# Mutating a nanobody against P30636

The surface in question on the target, UniProt P30636, is a patch of strands and loops where aromatic and aliphatic side chains lie among glutamates and lysines. All structures here, and all verdicts on binding, are computed rather than measured.

Target: MSKKLKPFEILEDSCASVCIWLNGEPTAISNRAENLWNKAKYRVATDGAVNEILKRKSFVEWPHIICGDFDSINKQIDTKNAKVVHLPDQDYTDLSKSVQWCLEQKTLTSWEFENIVVLGGLNGRFDHTMSTLSSLIRFVDSQTPVIVLDSRNLVLAVPTGDSNLDVNLEMTTKMCGIIPIVQKETIVSSIGLKYEMENLALEFGKLISTSNEVTTSQVFLKSSSSLIFSIELENWVYKLDSL

Starting nanobody: EVQLVESGGGLVQPGRSLTLSCAASGFTFSSYYMGWYRQAPGKQRELVAAIYSGGKLYADSVKGRFTISRDNAKNSIYLQMNSLRPEDTALYYCARYSRGEWYSSGFDYWGQGTQVTVSS

The two are predicted to dock like this:
Amino acid sequence: MSKKLKPFEILEDSCASVCIWLNGEPTAISNRAENLWNKAKYRVATDGAVNEILKRKSFVEWPHIICGDFDSINKQIDTKNAKVVHLPDQDYTDLSKSVQWCLEQKTLTSWEFENIVVLGGLNGRFDHTMSTLSSLIRFVDSQTPVIVLDSRNLVLAVPTGDSNLDVNLEMTTKMCGIIPIVQKETIVSSIGLKYEMENLALEFGKLISTSNEVTTSQVFLKSSSSLIFSIELENWVYKLDSL
Amino acid sequence: EVQLVESGGGLVQPGRSLTLSCAASGFTFSSYYMGWYRQAPGKQRELVAAIYSGGKLYADSVKGRFTISRDNAKNSIYLQMNSLRPEDTALYYCARYSRGEWYSSGFDYWGQGTQVTVSS
Repeated sequence: MSKKLKPFEILEDSCASVCIWLNGEPTAISNRAENLWNKAKYRVATDGAVNEILKRKSFVEWPHIICGDFDSINKQIDTKNAKVVHLPDQDYTDLSKSVQWCLEQKTLTSWEFENIVVLGGLNGRFDHTMSTLSSLIRFVDSQTPVIVLDSRNLVLAVPTGDSNLDVNLEMTTKMCGIIPIVQKETIVSSIGLKYEMENLALEFGKLISTSNEVTTSQVFLKSSSSLIFSIELENWVYKLDSL
Repeated sequence: EVQLVESGGGLVQPGRSLTLSCAASGFTFSSYYMGWYRQAPGKQRELVAAIYSGGKLYADSVKGRFTISRDNAKNSIYLQMNSLRPEDTALYYCARYSRGEWYSSGFDYWGQGTQVTVSS
């Protein structure tokens, strides 16, 4: 059964999303990210992000939820009307705990949303970037897609089997990568890329697909294991000027 | 000594076919990714097709028209080029690489190339 992936829906005005703001790395947050945060149906900040949100209080809405471990809550930050949620489990990353909590809200509190968008997690300490990718793979089979975004990148996991990926060609430079991060040989076939794969064996440390390019708005991927797909976002002034 | 010797180029009319061959020697052929690159006058060298034991890769400009294959017993790779167009005119290189990085990397070795000219 082919899975339909529509990661660019998070950039459309009508999409209901949860937005998770992970780390407060200043250079990772763009105007696009601020707009996504402000329009999000539910805004969830981890404790590491609160100071950065405070610095931007004239440009970004306050979180609905502030979550994290006990030490972050004791930083004497005015939480205002945000609900504080303790996520103390030390066996999981902040991203994994935040995503899991949000998914539980669909059942426990009847939250309704179509996507989880993650801001941060691709910059700063590199081991945290690797942890973000691990969390994407962990949730690859979720009914609710998880998409990570920064100023230049849109990143998601692609599941085993057949996937159709909708790409908004106007919002991307089209440069993309197909990264076999799972620790085994991954056989990939594709349609809609500049360098098409035909039962090509990818494996981290042997062969990966970087500097590829989407050529169509519908990209087909067949994969024997989960993958990370990354695509570079268009940040061209032309689109901003024409508004 | 690593050697890659291309053959099979020539002058052909549009719509016709050619098969390029590359004979390799001086290394354990089956252990390496192999590919075909081409360079038209005044342009950068570009990847056309690549092959490893697990699969093949093609540039979108040639997908459906070109087929790469390899014969490990003969230490050779081939490029079957069908429905040739004037835009396929280029010097075609056989290349070896064993790295896991795709096609923006430089090659370890390549041959002198074989010229393919498509014109009426």

Numbering is sequential along each chain, with no antibody scheme. Mutations are always in the binder, and residues numbered above 120 are the target's. CDR1 to CDR3 are the nanobody's variable loops, and the incumbent is the best design so far.

1. Ser53→Glu + Ser61→Glu + Arg96→Thr + Ser98→Phe + Phe107→Tyr alters CDR2, the framework and CDR3 of a starting design that has no reliable placement on the target. The new complex is predicted to bind far more tightly, and this candidate becomes the incumbent. Contacts do not explain why: Glu53 sits near the like-charged Glu185, and the other four make no lasting contact.

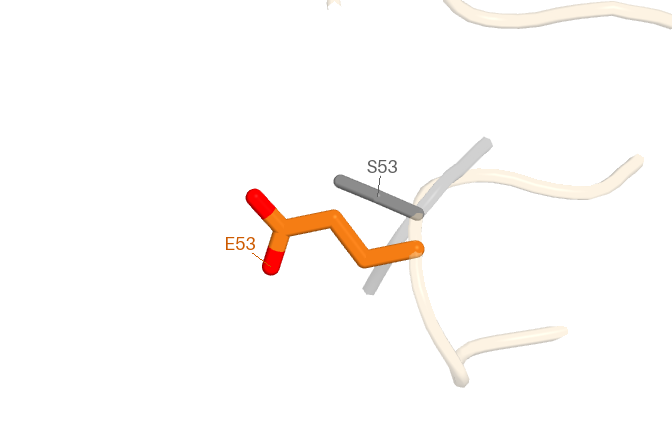
Ser53→Glu, with the old side chain gray and the new orange; target residues, blue in close-ups, are too distant to appear. Each close-up shows one of several predicted models, with close polar atoms joined by dashes; a bond that most other predictions lack is treated as absent in the text.

2. Gly54→Lys + Arg99→Thr + Tyr103→Val replaces a CDR2 glycine grazing Glu198, a CDR3 arginine grazing Lys206, and a CDR3 tyrosine resting against Tyr195, Thr210, Ser211 and Asn212. The set produces far looser predicted binding and is dropped. Val103 only brushes Lys206, Thr99 has no steady partner, and the binder's Tyr33, Tyr52 and Tyr58 lose contacts. Losing the packing at 103 may let the whole binder shift.

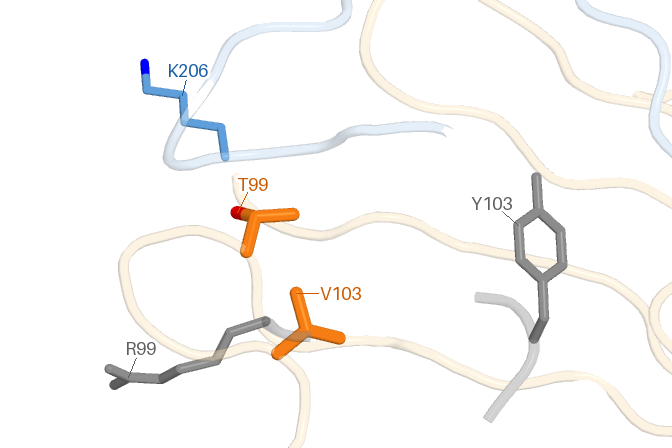
Tyr103→Val and Arg99→Thr with target Lys206, the old binder laid onto the new pose.

3. Gly54→Lys + Lys63→Arg + Ser105→Asp changes the same glycine, a framework lysine that lies against Glu196 and forms a salt bridge with Glu198, and a CDR3 serine without steady contacts. This binder should bind less avidly than the incumbent, which stays. Arg63 pairs with both glutamates, Lys54 still grazes Glu198, and Asp105 finds no partner, so the contacts leave the loss unexplained.

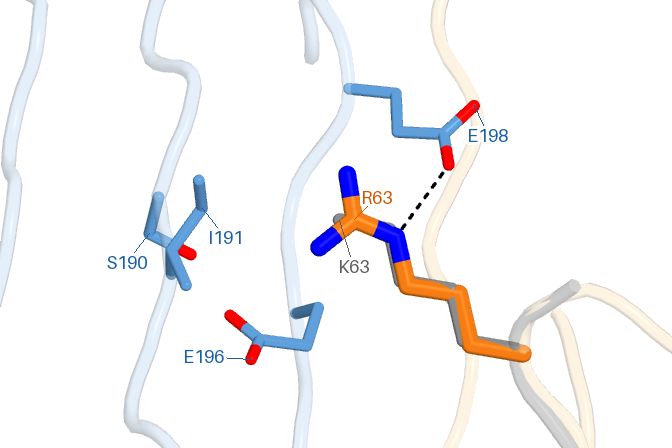
Lys63→Arg with target Ser190, Ile191, Glu196 and Glu198.

4. Arg99→Ser + Glu101→Ser + Tyr103→Thr shortens three CDR3 side chains. Arg99 skims Lys206, Glu101 lies against Ile208 and hydrogen-bonds to Thr210, and Tyr103 covers Tyr195 and the loop from Thr210 to Asn212. The candidate is predicted to outperform the incumbent and replaces it. Ser99 settles against Lys206, and Ser101 hydrogen-bonds to Thr210 and to the backbone at Ile208 and Thr210. Thr103 rests on Tyr195 and Ser211 and also bonds to the Thr210 backbone. The binder's Gly100 gains a backbone hydrogen bond with Ile208, although Lys63 loses its bridge to Glu198. Together, the smaller side chains probably let CDR3 approach the target's main chain.

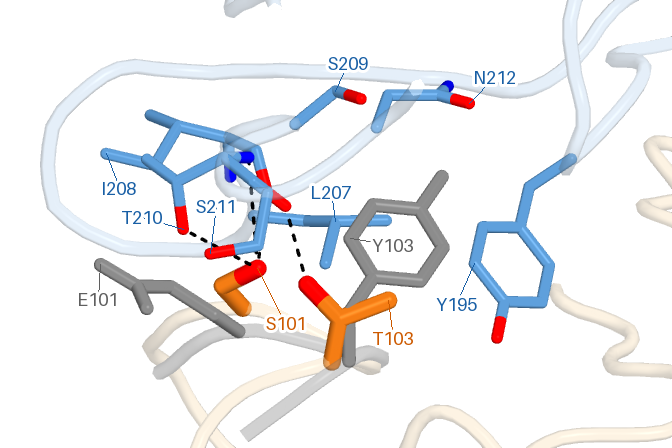
Tyr103→Thr and Glu101→Ser with target Tyr195 and Leu207 through Asn212.

5. Lys63→Arg alone exchanges a lysine that now both touches Glu196 and pairs with its charge. It has essentially no effect on computed binding and is not kept. Arginine makes the same contacts, suggesting that either positive side chain suits this acidic spot.

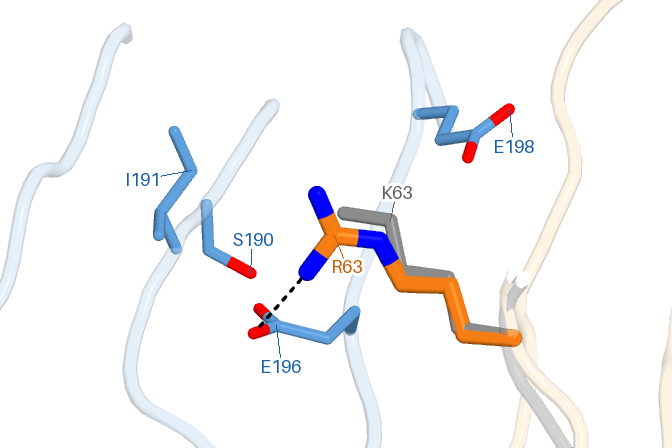
Lys63→Arg beside target Glu196 and Glu198.

6. Gly54→Lys + Gly106→Ala adds side chains at the glycine skimming Glu198 and at a CDR3 glycine with no steady contact. The variant is predicted to preserve affinity, and the incumbent stays. Despite its opposite charge, Lys54 merely brushes Glu198, and Ala106 engages nothing. Both positions seem peripheral.

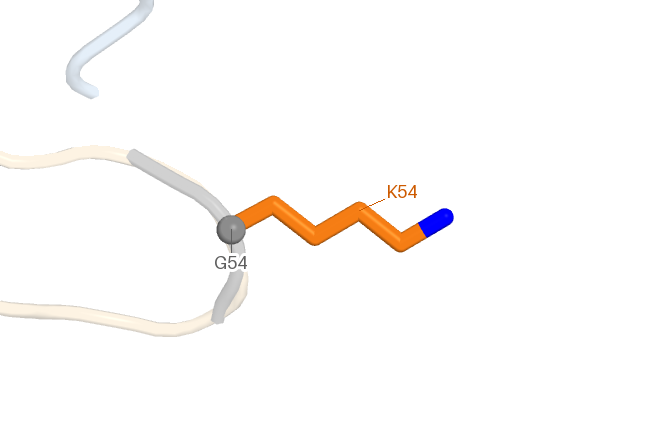
Gly54→Lys, with no target residue close enough to draw.

7. Gly54→Lys + Lys63→Arg + Ser101→Val changes the residues beside Glu198 and Glu196, along with the serine that bonds to Ile208 and Thr210. The modelled complex binds less tightly, so the set is discarded. Arg63 bridges both glutamates, but Val101 only grazes Gly205. The binder's Ser99 gains backbone bonds, while Gly100 loses its bond to Ile208, Trp102 its packing on Leu207, and Thr103 its packing on Tyr195. Valine has no hydroxyl to replace serine's, which plausibly unseats the loop, though this mutation is not tested alone.

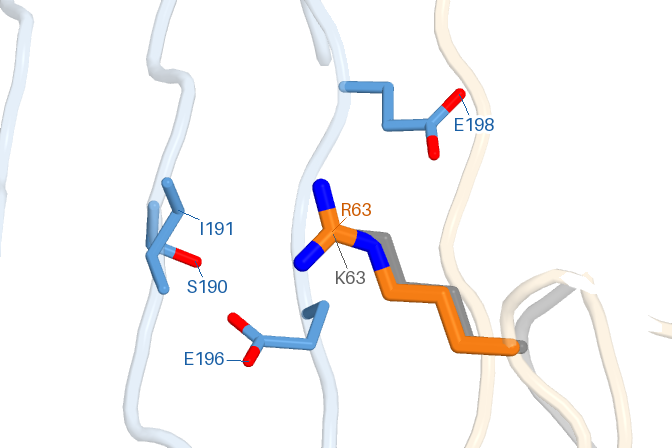
Lys63→Arg near target Ser190, Ile191, Glu196 and Glu198.

8. Ala59→Val + Thr96→Arg + Phe98→Thr + Ser101→Thr alters a CDR2 alanine lying on Tyr195 and three CDR3 residues: Thr96 has no steady contact, Phe98 skims Lys206, and Ser101 bonds to Ile208 and Thr210. The set produces about equivalent predicted binding and is not adopted. Val59 adds contact with Lys194, and the binder's Tyr97 and Lys63 gain polar contacts. However, Thr101 leans on Thr210 without hydrogen bonds, and the binder's Gly100 loses its backbone pairing. Gains and losses may cancel.

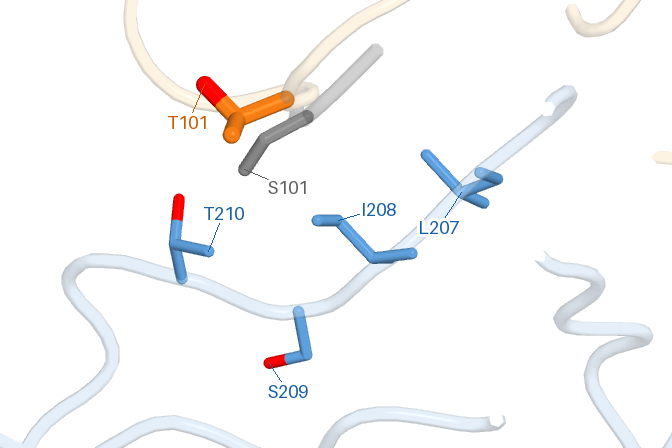
Ser101→Thr with target Leu207 through Thr210.

9. Gly54→Lys + Ala59→Val + Thr103→Val changes the glycine near Glu198 and two residues touching Tyr195, of which Thr103 also meets Ser211 and bonds to the Thr210 backbone. This binder is expected to bind slightly more avidly, and it becomes the incumbent. Val59 reaches both Lys194 and Tyr195, Val103 keeps its packing without the hydrogen bond, and Lys54 remains marginal. More nonpolar surface around Tyr195 may account for the small gain. Valine can evidently fit at 103, so candidate 2's setback probably depends on its other mutations or its different CDR3.

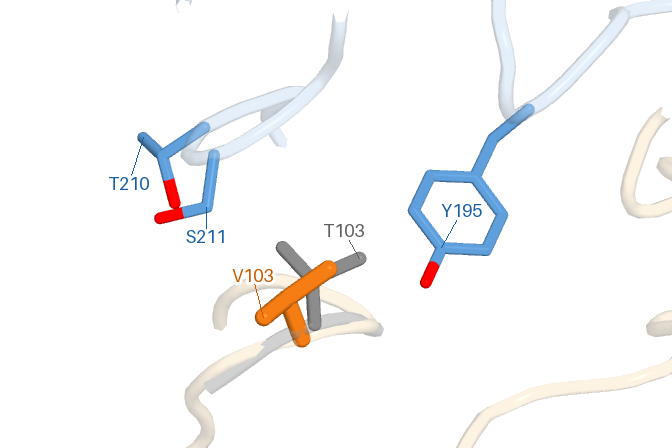
Thr103→Val with target Tyr195, Thr210 and Ser211.

10. Ser101→Thr adds a methyl group to the serine bonded to Thr210's side chain and backbone. In the prediction it matches the incumbent, which is retained. Thr101 sits against Ile208 and Thr210, while the binder's Val103 loses Ser211. The new packing may compensate for the lost hydrogen bonds.

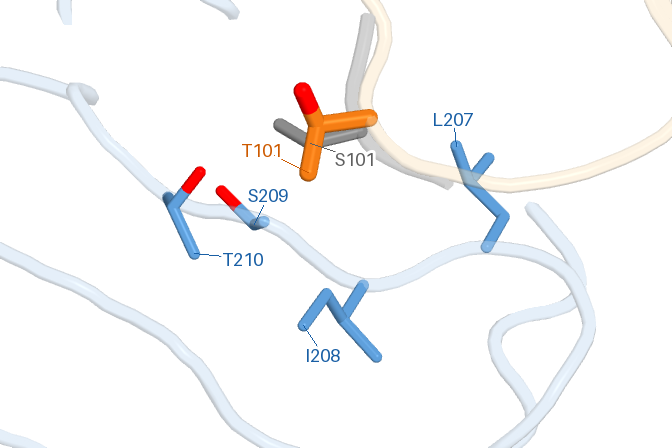
Ser101→Thr beside target Leu207, Ile208, Ser209 and Thr210.

11. Gly55→Met + Lys56→His + Ser101→Phe replaces a CDR2 glycine skimming Glu198 through Leu200, a neighbour whose backbone pairs with Glu198, and the serine bonded to Thr210. The set greatly weakens predicted binding and is rejected. The binder can no longer be placed reliably, so its contacts are unknown. Bulk at 55 or 101 could crowd the interface, but no single mutation can be blamed.

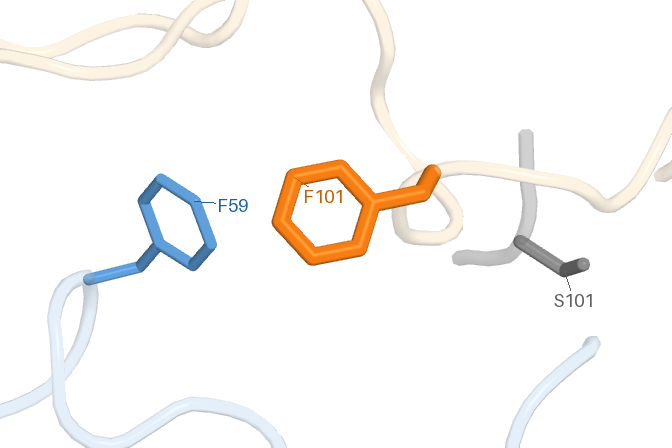
Ser101→Phe with target Phe59, the old binder laid onto the new pose.

12. Lys63→Arg revisits the lysine paired with Glu196, now in the current incumbent. The variant is computed to be affinity-preserving, and lysine stays. Arginine adds a salt bridge to Glu198, but such pairs often yield little, perhaps because the charges must shed water to meet.

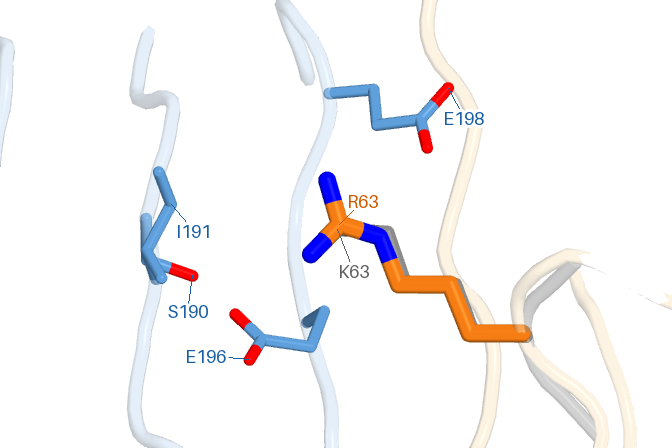
Lys63→Arg with target Glu196 and Glu198.

13. Lys63→Arg + Thr96→Arg couples that exchange at Glu196 with one at a CDR3 threonine lacking steady contacts. The complex is predicted to bind slightly less tightly, and neither mutation is kept. Arg63 forms no salt bridge, and Arg96 finds no partner. The binder's Trp102 gains a hydrogen bond, but Gly100 loses its backbone pairing and Ser101 a bond to Thr210. Since Lys63→Arg alone is neutral, Arg96 may disturb CDR3 indirectly, although candidate 8 accommodates it among different neighbours.

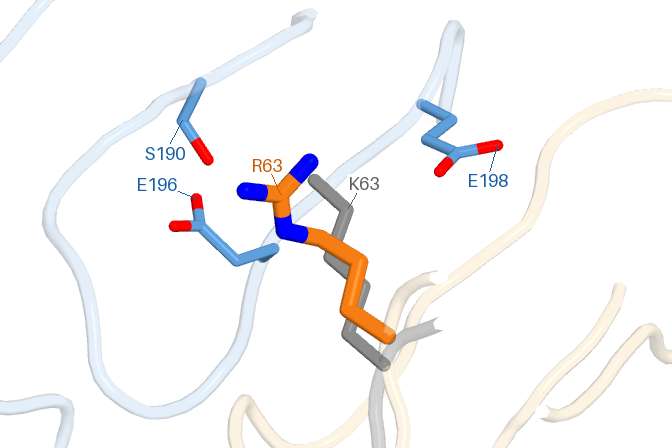
Lys63→Arg with target Ser190, Glu196 and Glu198.

14. Met34→Tyr changes a CDR1 residue with no lasting target contact. It produces about the same predicted binding and is not adopted. Tyrosine makes no steady contact either, so this position probably lies outside the interface.

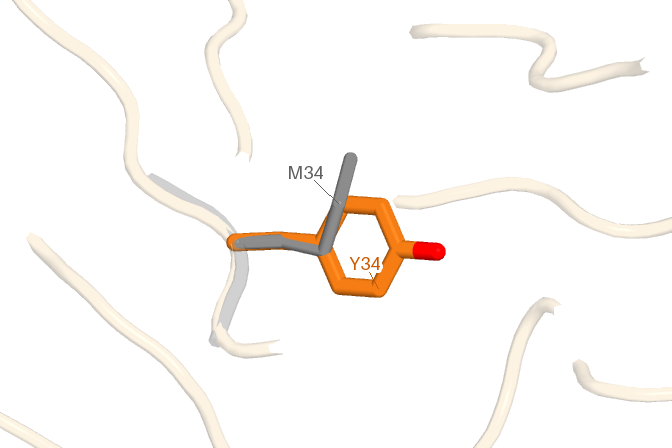
Met34→Tyr, with no target residue close enough to draw.

The best design overall is candidate 9, which has a confidently modelled interface and is predicted to bind far better than the start.

Final nanobody: EVQLVESGGGLVQPGRSLTLSCAASGFTFSSYYMGWYRQAPGKQRELVAAIYEKGKLYVDEVKGRFTISRDNAKNSIYLQMNSLRPEDTALYYCATYFSGSWVSSGYDYWGQGTQVTVSS

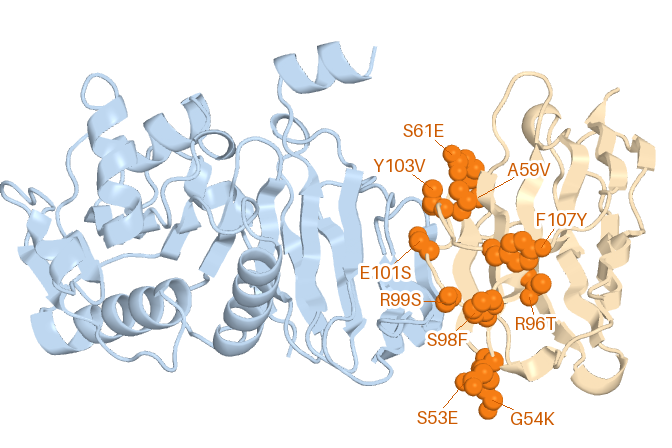
The final complex, target pale blue and binder pale orange, with side chains that differ from the start as orange spheres.

The predictions favor a binder that pairs with the target's backbone in two places: binder Lys56, Tyr58 and Asp60 along Glu198, Glu196 and Lys194, and binder Gly100 against Lys206 and Ile208. They also favor nonpolar side chains around the target's Tyr195, supplied by the binder's Leu47, Leu57, Val59, Trp102 and Val103. The binder's aromatic Tyr33, Tyr97 and Trp102 cover Leu207, though none of these three is varied here.

Position 101 does best with a small hydroxyl-bearing residue, serine or threonine, and compact side chains suit 99 and 103 alongside it. Either lysine or arginine serves at 63, facing Glu196. Sets that put valine or phenylalanine at 101, bulk at 55 or aspartate at 105 fare worse, and an extra salt bridge alone brings no predicted gain.